# Antibody side chains at the surface of an archaeal HTH domain

How does an antibody grip a surface where opposite charges sit side by side, mixed with exposed backbone and small nonpolar patches? That is the problem at this site on an archaeal HTH iclR-type domain-containing protein. All structures and outcomes here are computed predictions, and none is an experimental measurement.

Target: MHKAKKADEEKIKAIKKALKSRPDGLWIRELARASGLDKSTVSRYMSSYLASETQQEFLGRNKIIRLK

Starting antibody Fv: VH: EVQLQESGTELVKPGASVKISCKASGYTFTDNSIHWVKQRPEQGLEWIGYIYTSDGDSKYNEKFKVKATLTADQSSSTAYMQLNSLTSEDSAVYFCKRPVSPGSKKDYWGQGTTLTVSS VL: DIELTQSPSSLSASLGGKVTITCKASQDVSIFLGWYQHKPGKGPRLLIHYTALSVPGIPSRFRGSGSGRDYSFSISNLEGGDIATYYCLQYHNGYTFGGGTKLEIK

The predicted pose of the binder on its target:
């Protein structure tokens, strides 16, 4: 159904907008807050749909993420 | 080795425009945004803006939004900054740089481009 | 926009001594704060990023600390080669450089 694909595209757009504002990266918690999505959703998208478009590195126990 | 090679020293007249280049090598150009920084002795360091080299999206410090235009050419792995309507206030050293990350071994900056707008 | 107030604007210290420079942000910068050394005729050199993480090759006598809005940078066992201007940079939201601290060593 095109409706379900549009909802996924809106989440991708919100996440990318948040990432683009912070070219040196941001905490995954900040990414969730800035995109208006819960952390589990953001984490799932980081490991799937947006994995190849992002650089993700640990600083201590927490992850910092930026767009490539 | 990662390098950002800028265009050379520029001497220009007031009112003119100039386009400064930043050629990247040693990494995949589209994997990093490019930032631009202005340096003057009395005013220190000022951030101008950045550009995502993969799609050309850019963001500017409000102070520079009219003055500067950032572009990128993927085919030549080169980022550009055009400065318009030059005045003596635009005389400075201009740097391009990559973002930092937690795993960065160093911060990569261009060598700087000295722009002199005639006195 | 996030403002950074860097203090002091200049200082003079003795060889072998210690100096401390502070950087106060107008908003929480979530440890996204770095410290640069800048010498005339050279590009800025990153010493510390993410508040306290030394760049490889930087001596341990360069140290950073802080959280929230309040950050500090220190140089101990001062050497003549430390004569420079030092800047903080926040990269939490947009980029802001501090006003700089000129360090002289007697």
């Amino acid at each position: 159904m095109h409706k379900a694909k549009k909802a996924d595209e809106e989440k991708i757009k919100a996440i990318k907008k948040a990432l683009k504002s912070r070219p040196d990266g941001l905490w995954i918690r900040e990414l969730a807050r800035a995109s208006g999505l819960d952390k589990s959703t953001v984490s799932r998208y980081m490991s799937s749909y947006l994995a190849s478009e992002t650089q993700q590195e640990f600083l201590g126990r927490n992850k910092i993420i930026r767009l490539k | 080795e990662v390098q950002l090679q800028e265009s050379g020293t520029e001497l220009v007249k007031p009112g003119a425009s100039v386009k400064i280049s930043c050629k990247a090598s040693g990494y995949t150009f589209t994997d990093n945004s490019i930032h631009w920084v202005k340096q003057r002795p009395e005013q220190g360091l000022e951030w101008i803006g950045y550009i995502y080299t993969s799609d050309g999206d850019s963001k500017y410090n409000e102070k520079f939004k009219v003055k500067a235009t950032l572009t990128a050419d993927q085919s030549s792995s080169t980022a550009y900054m055009q400065l318009n309507s030059l005045t003596s206030e635009d005389s400075a050293v201009y740097f391009c740089k990559r973002p930092v990350s937690p795993g960065s071994k160093k911060d990569y900056w261009g060598q700087g481009t000295t722009l002199t707008v005639s006195s | 926009d996030i403002e950074l107030t860097q203090s002091p604007s200049s200082l003079s210290a003795s060889l072998g001594g210690k100096v401390t420079i502070t950087c106060k942000a107008s908003q929480d910068v979530s440890i996204f704060l770095g410290w640069y050394q800048h010498k005339p005729g050279k590009g800025p050199r990153l010493l510390i990023h993410y508040t306290a993480l030394s760049v490889p090759g930087i001596p341990s006598r360069f140290r950073g600390s802080g959280s929230g809005r309040d950050y500090s940078f220190s140089i101990s066992n001062l050497e003549g080669g430390d004569i420079a201007t030092y800047y903080c940079l926040q990269y939490h939201n947009g980029y802001t450089f501090g006003g700089g601290t000129k360090l002289e060593i007697k």

Numbering runs sequentially along each chain rather than following an antibody scheme. The site includes a target loop from R22 to W27, the helical K20 just before it, and strands carrying Q55 to L59 and I64 to L67. Each variant is built on and compared with the incumbent, the best design so far.

## Variant 1

Q: Heavy-chain Y52, in CDR-H2, packs against target K20, P23 and L67 and hydrogen-bonds to the L19 and K20 backbone. In CDR-H3, S101 grazes target E57 and the G103 backbone bonds to it. What follows from heavy-chain Y52S, S101N and G103R?

A: The modelled interface deteriorates sharply. No reliable binding arrangement emerges, so there are no new contacts to inspect. Losing the well-connected ring is a plausible cause, though the other substitutions may contribute.

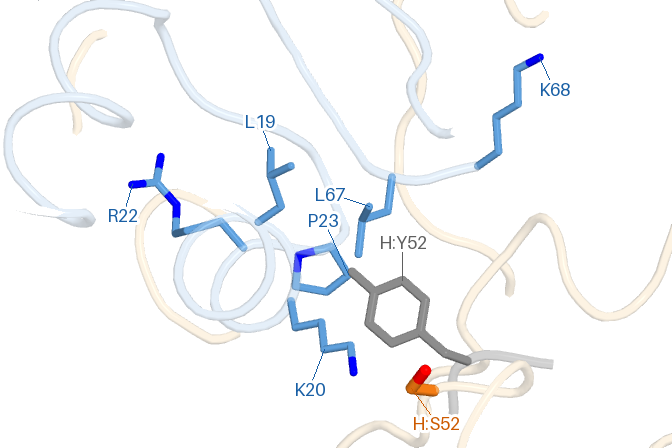
Heavy-chain Y52S beside target K20, P23 and L67, with the old side chain gray, the new one orange and target residues blue. The close-ups each come from a single predicted structure, whose polar contacts are dashed; the description keeps to bonds found in a majority of the models.

## Variant 2

Q: Heavy-chain Y52 lies against target K20, P23 and L67, while G103 bonds to target E57. What do Y52W and G103K do?

A: The modelled interface improves, and this becomes the incumbent. W52 keeps the packing and the K20 backbone bond, K103 finds no stable partner, and the heavy-chain V100 backbone now bonds to target R66. The broader ring may cover its patch better, but its effect is not isolated.

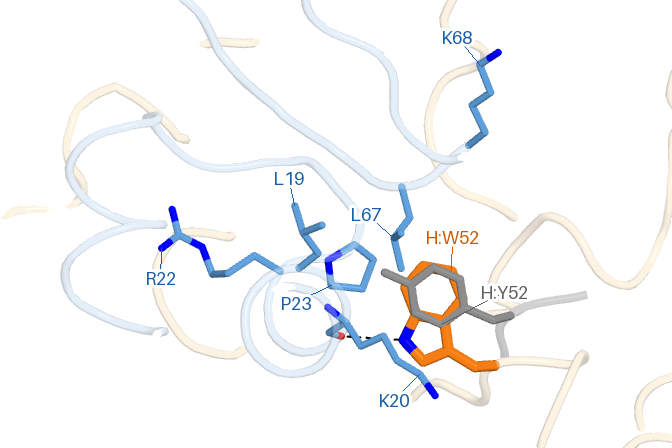
Heavy-chain Y52W with target L19, K20, P23 and L67.

## Variant 3

Q: Heavy-chain D55 forms a salt bridge with target K20, and heavy-chain P99 skims P23, D24 and R66. Light-chain F32, in CDR-L1, rests on target G25, L26, W27 and I64. How do heavy-chain D55S and P99E fare with light-chain F32P?

A: The modelled interface deteriorates badly. E99 gains a salt bridge to target R66, but S55 gives up the one to K20, and P32 packs only on R22. The new charge pair probably cannot repay both losses.

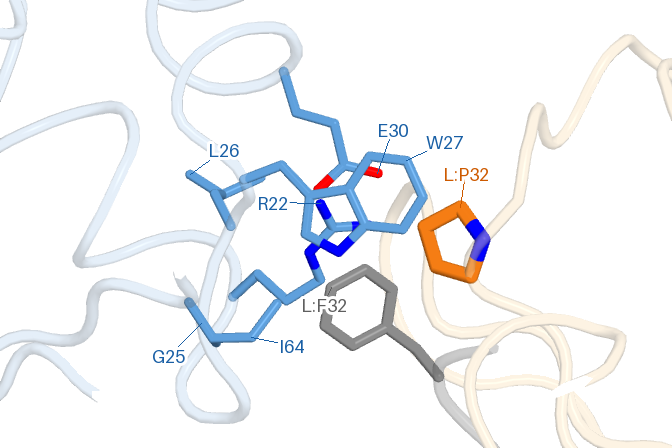
Light-chain F32P near target R22, G25, L26, W27 and I64.

## Variant 4

Q: In heavy-chain CDR-H3, the V100 backbone bonds to target R66, P102 packs on Q55, and D107 has no lasting contact. What comes of V100F, P102L and D107E?

A: The modelled interface improves, so all three carry forward. L102 packs against target Q55, Q56, E57 and R66, and its backbone bonds to Q55. F100 keeps the R66 bond, while E107 stays uninvolved. Leucine's reach, and a backbone NH that proline lacks, offer the likeliest explanation.

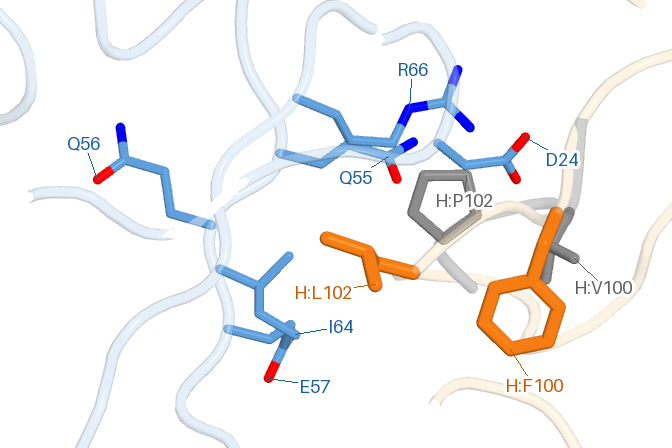
Heavy-chain P102L and V100F with target Q55, Q56, E57 and R66.

## Variant 5

Q: Light-chain Y50, in CDR-L2, covers target L59 and I64 and bonds to the D24 backbone. Heavy-chain S101 brushes target Q55 and R66. What happens with light-chain Y50E and heavy-chain S101M?

A: The modelled interface deteriorates. E50 pairs with target R66 but sits near the like-charged E57 and loses the L59 and D24 contacts, while M101 adds little. An acid seems poorly suited to this partly nonpolar spot.

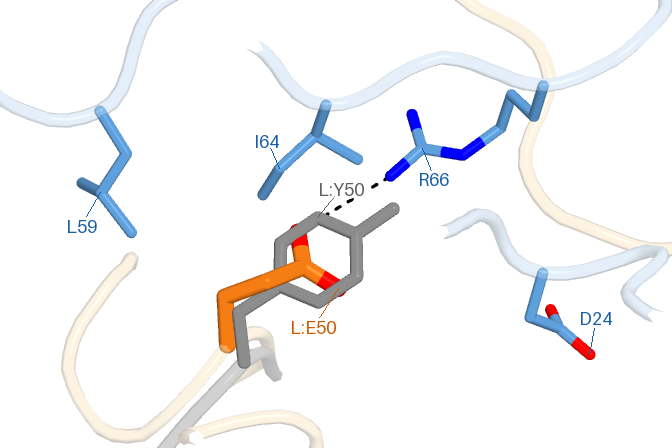
Light-chain Y50E among target D24, L59, I64 and R66.

## Variant 6

Q: Heavy-chain Y50 packs on target P23 and bonds to the K20 and S21 backbone, and light-chain I31 leans on target W27. What of heavy-chain Y50F with light-chain I31M?

A: A large deterioration in the modelled interface follows. Both residues keep their packing partners, but F50 has no hydroxyl for the backbone bonds. That loss may matter, although M31 cannot be excluded.

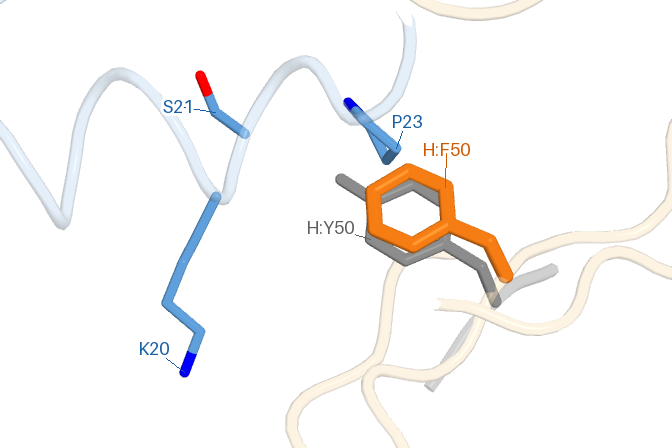
Heavy-chain Y50F beside target K20, S21 and P23.

## Variant 7

Q: Light-chain Y50, Y91 and Y95 all contact target D24, with Y50 and Y95 hydrogen-bonding to it. Heavy-chain S101 lightly touches target Q55 and R66. How do light-chain Y50F, Y91F and Y95D perform with heavy-chain S101Y?

A: The modelled interface deteriorates severely. Both phenylalanines still pack and Y101 meets target Q55, but the tyrosine bonds to D24 vanish and D95 puts a negative charge beside it. Trading donors for repulsion is the probable cost.

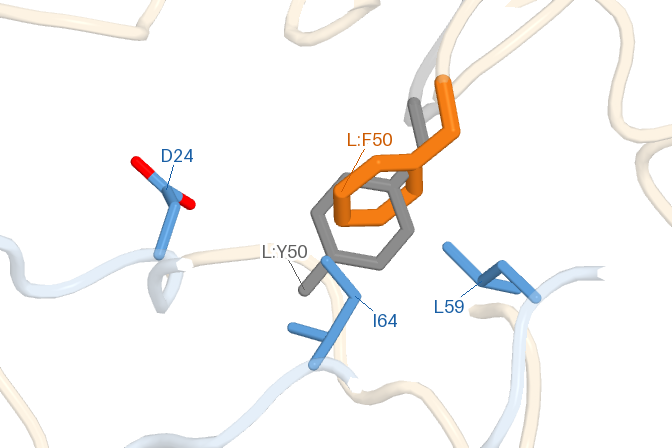
Light-chain Y50F with target D24, L59 and I64.

## Variant 8

Q: In heavy-chain CDR-H1, N32 bonds to target R66 and S33 grazes P23. In light-chain CDR-L3, Y91 packs on target D24 and H92 bonds to R22 and E30. What results from heavy-chain N32F and S33V with light-chain Y91S and H92Y?

A: The modelled interface improves, giving a new incumbent. Heavy-chain F32 and V33 pack on target R66 and P23, respectively. Light-chain S91 bonds to D24, and Y92 lies against R22 while keeping its backbone bond there. Rings suit arginine's flat, charged end and hydroxyls suit aspartate, so several substitutions may help. Heavy-chain Y50 loses its K20 backbone bond, so that bond appears dispensable here.

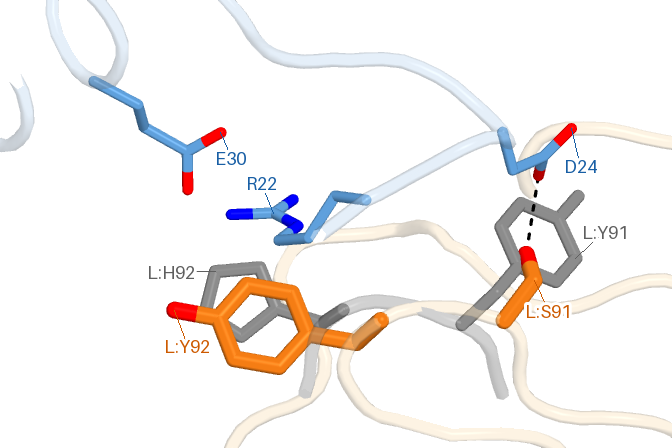
Light-chain H92Y and Y91S with target R22, D24 and E30.

## Variant 9

Q: Light-chain I31 contacts target W27, F32 spans D24, G25, W27 and I64, and S91 bonds to D24. What do light-chain I31V, F32Y and S91P bring?

A: They make the modelled interface deteriorate. V31 hardly reaches target W27, Y32 shifts toward L26 and E30, and P91 cannot bond to D24. Heavy-chain L102 also loses contacts, suggesting that the disturbance spreads.

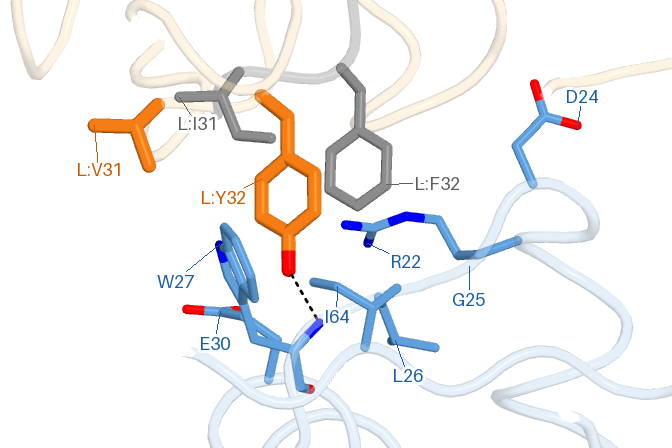
Light-chain F32Y and I31V near target L26, W27, E30 and I64.

## Variant 10

Q: Heavy-chain F32 rests on target R66, and L102 lies across both target strands. Light-chain F32 covers the target loop and I64, and Y95 bonds to the D24 backbone. What about heavy-chain F32L and L102K with light-chain F32H and Y95H?

A: The modelled interface deteriorates greatly. K102 and both histidines make hydrogen bonds, but L32 leaves target R66, and the broad packing of heavy-chain 102 and light-chain 32 disappears. The polar contacts seem a poor exchange for that coverage.

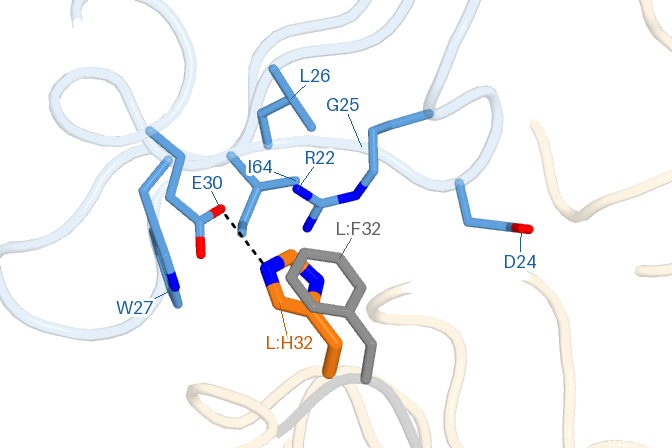
Light-chain F32H among target R22, W27, E30 and I64.

## Variant 11

Q: Heavy-chain W52 packs on target K20, P23 and L67, and S101 now bonds to Q55. What is the effect of heavy-chain W52Y and S101F?

A: Here the modelled interface deteriorates. Y52 keeps the packing and adds a bond to the target K20 backbone. F101 spreads over the strands, while heavy-chain L102 loses target Q55 and I64 packing. The two neighbours may compete for one surface, or the smaller ring at 52 may cost something.

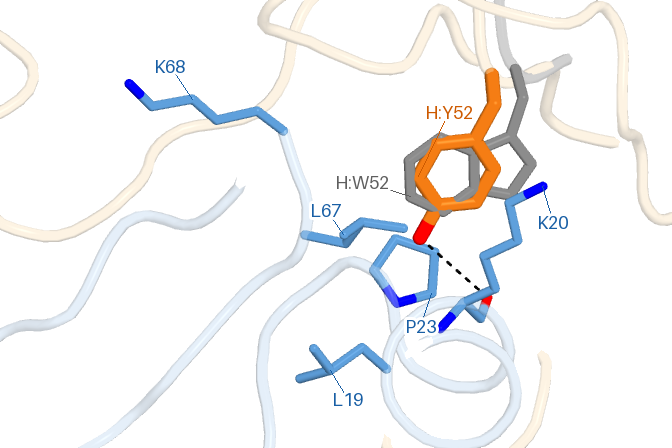
Heavy-chain W52Y with target K20, P23 and L67.

## Variant 12

Q: Heavy-chain V33 sits on target P23, and F100 only skims D24 and R66. Where do heavy-chain V33K and F100W lead?

A: The modelled interface deteriorates steeply. K33 still meets target P23 and W100 engages R66, but heavy-chain D31 and F32 lose their hold on R66. The tryptophan may displace them, and lysine may fit poorly against proline.

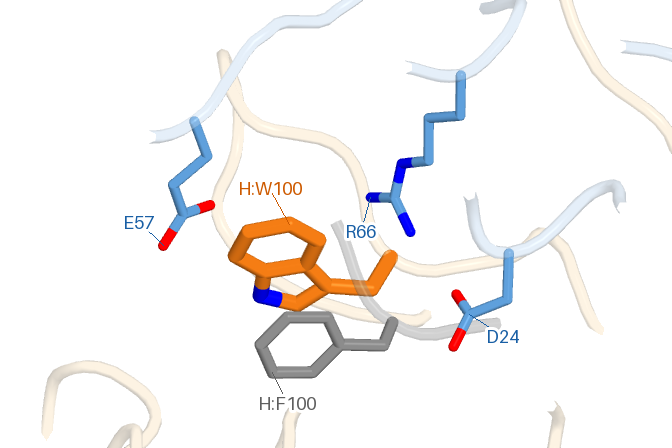
Heavy-chain F100W near target D24, E57 and R66.

## Variant 13

Q: Heavy-chain F32 packs on target R66, K103 brushes Q55 and E57, and E107 has no regular partner. What happens with heavy-chain F32Y, K103G and E107D?

A: The modelled interface deteriorates by a wide margin. Y32 still packs on target R66, and the substituted residues' own contacts hardly explain the result. Heavy-chain S101 and L102 lose their bonds to target Q55, perhaps because glycine loosens CDR-H3.

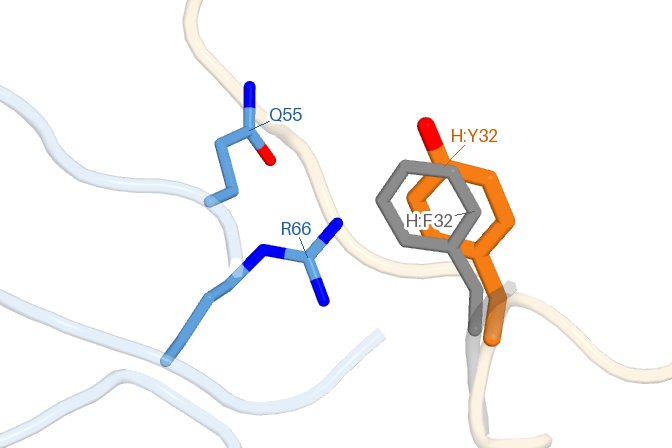
Heavy-chain F32Y beside target Q55 and R66.

## Variant 14

Q: Heavy-chain T30 grazes target K68, light-chain I31 packs on W27, and light-chain Y92 lies against R22. How does heavy-chain T30N fare with light-chain I31A and Y92E?

A: The modelled interface deteriorates heavily. E92 forms a salt bridge with target R22 and N30 remains marginal, but A31 loses W27 and heavy-chain L102 loses Q55. The lost packing probably outweighs the charge pair.

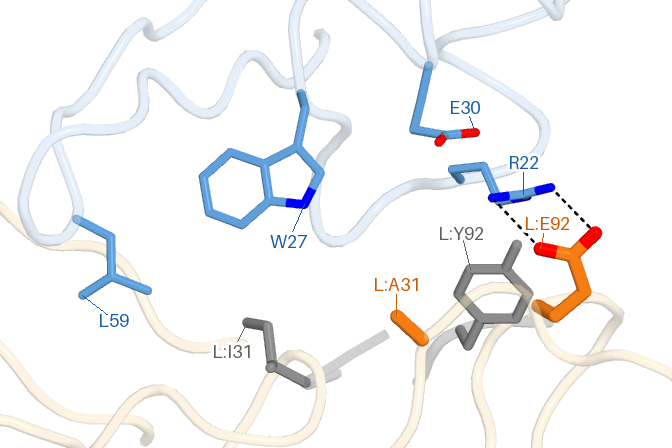
Light-chain Y92E and I31A with target R22, W27 and E30.

## Variant 15

Q: Heavy-chain D57 forms a salt bridge with target K20, and L102 packs on Q55, E57, I64, I65 and R66. What follows from heavy-chain D57S and L102R?

A: The result is a deterioration in the modelled interface. S57 loses the bridge. R102 bonds to target Q55 and the Q56 backbone but, like lysine earlier, fails to reproduce leucine's packing. Either loss could be responsible.

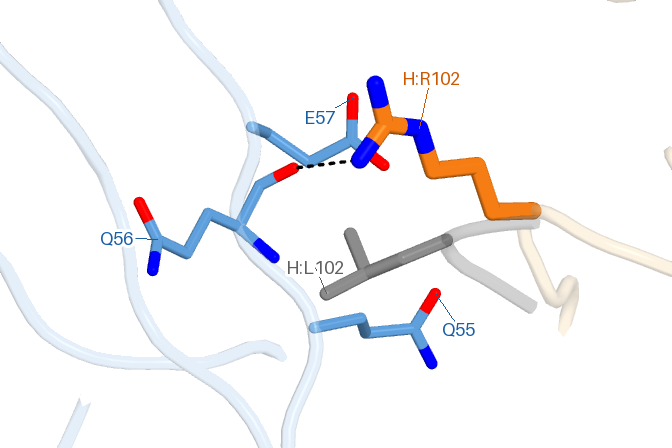
Heavy-chain L102R with target Q55, Q56 and E57, the old binder overlaid on the new pose.

## Variant 16

Q: Heavy-chain D55 pairs with target K20. Light-chain S30 skims target W27 and E30, I31 packs on W27, and L53 covers L59. What do heavy-chain D55S and light-chain S30M, I31V and L53G do?

A: The modelled interface deteriorates. V31 retains target W27 and the M30 backbone bonds to it, but S55 and G53 give up the K20 bridge and L59 packing. Heavy-chain CDR-H1 also releases R66, so the cost may be shared.

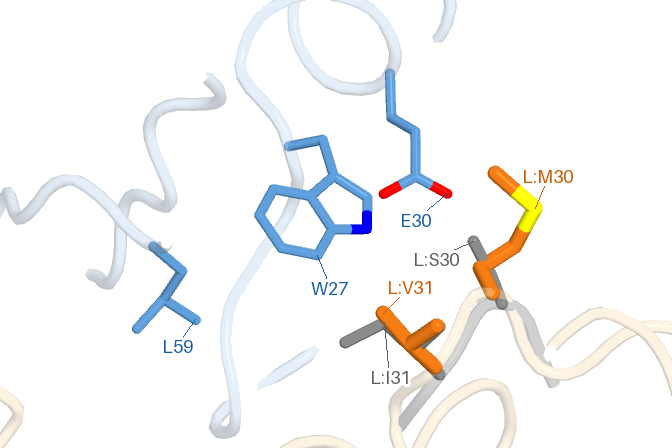
Light-chain S30M and I31V near target W27, E30 and L59.

## Variant 17

Q: Heavy-chain F32 and Y50 pack on target R66 and P23, respectively, and light-chain S91 bonds to D24. What comes of heavy-chain F32L and Y50K with light-chain S91D?

A: The modelled interface deteriorates drastically, and the antibody shifts position. L32 moves to target P23, K50 bonds to S21, and D91 pairs with R22 while lying near D24. Repulsion and the loss of two rings plausibly drive the move.

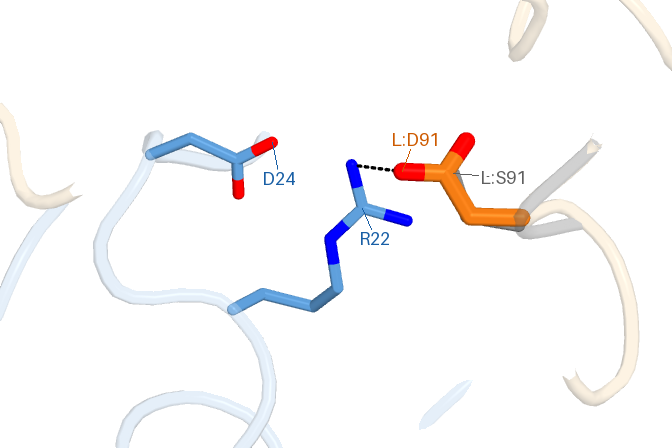
Light-chain S91D with target R22 and D24, the old binder overlaid on the new pose.

## Variant 18

Q: Light-chain I31 packs on target W27, and S91 bonds to D24. What happens with light-chain I31E and S91E?

A: The modelled interface deteriorates strongly. E31 makes only glancing contact with target W27, and E91 replaces a hydrogen bond to D24 with a like charge. Both acids look mismatched to their surroundings.

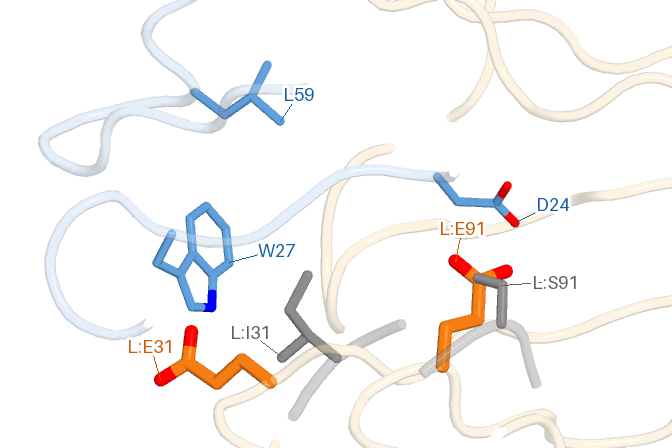
Light-chain S91E and I31E with target D24, W27 and L59.

## The resulting design

Variant 8 is the best overall, with a confidently predicted interface that is greatly improved over the start. It carries heavy-chain N32F, S33V, Y52W, V100F, P102L, G103K and D107E, plus light-chain Y91S and H92Y.

Final sequence: VH: EVQLQESGTELVKPGASVKISCKASGYTFTDFVIHWVKQRPEQGLEWIGYIWTSDGDSKYNEKFKVKATLTADQSSSTAYMQLNSLTSEDSAVYFCKRPFSLKSKKEYWGQGTTLTVSS VL: DIELTQSPSSLSASLGGKVTITCKASQDVSIFLGWYQHKPGKGPRLLIHYTALSVPGIPSRFRGSGSGRDYSFSISNLEGGDIATYYCLQSYNGYTFGGGTKLEIK

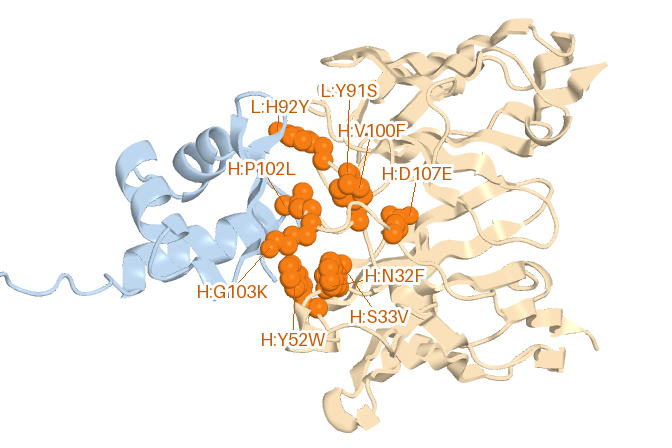
The whole final complex, with the target pale blue, the binder pale orange and side chains that differ from the start as orange spheres.

## What this target wants

Every variant combines substitutions, so preferences at single positions are inferences.

On the heavy chain, the predictions favor tryptophan at 52 against target K20, P23 and L67, with V33 and Y50 also covering P23. They favor acids at 55 and 57 for K20, phenylalanine at 32 against R66, and leucine at 102 across the strands, beside a small serine at 101.

On the light chain, they favor I31 and F32 over target W27, Y50 and L53 over L59, and Y92 against R22. Target D24 and its backbone suit neutral hydrogen-bonding partners, supplied by light-chain H49, Y50, S91 and Y95.

The predictions disfavor acids near target D24, long positive side chains at heavy-chain 102, bulk at heavy-chain 101, and loss of the salt bridges to K20. Above all, they favor keeping existing packing over trading it for a new charge pair.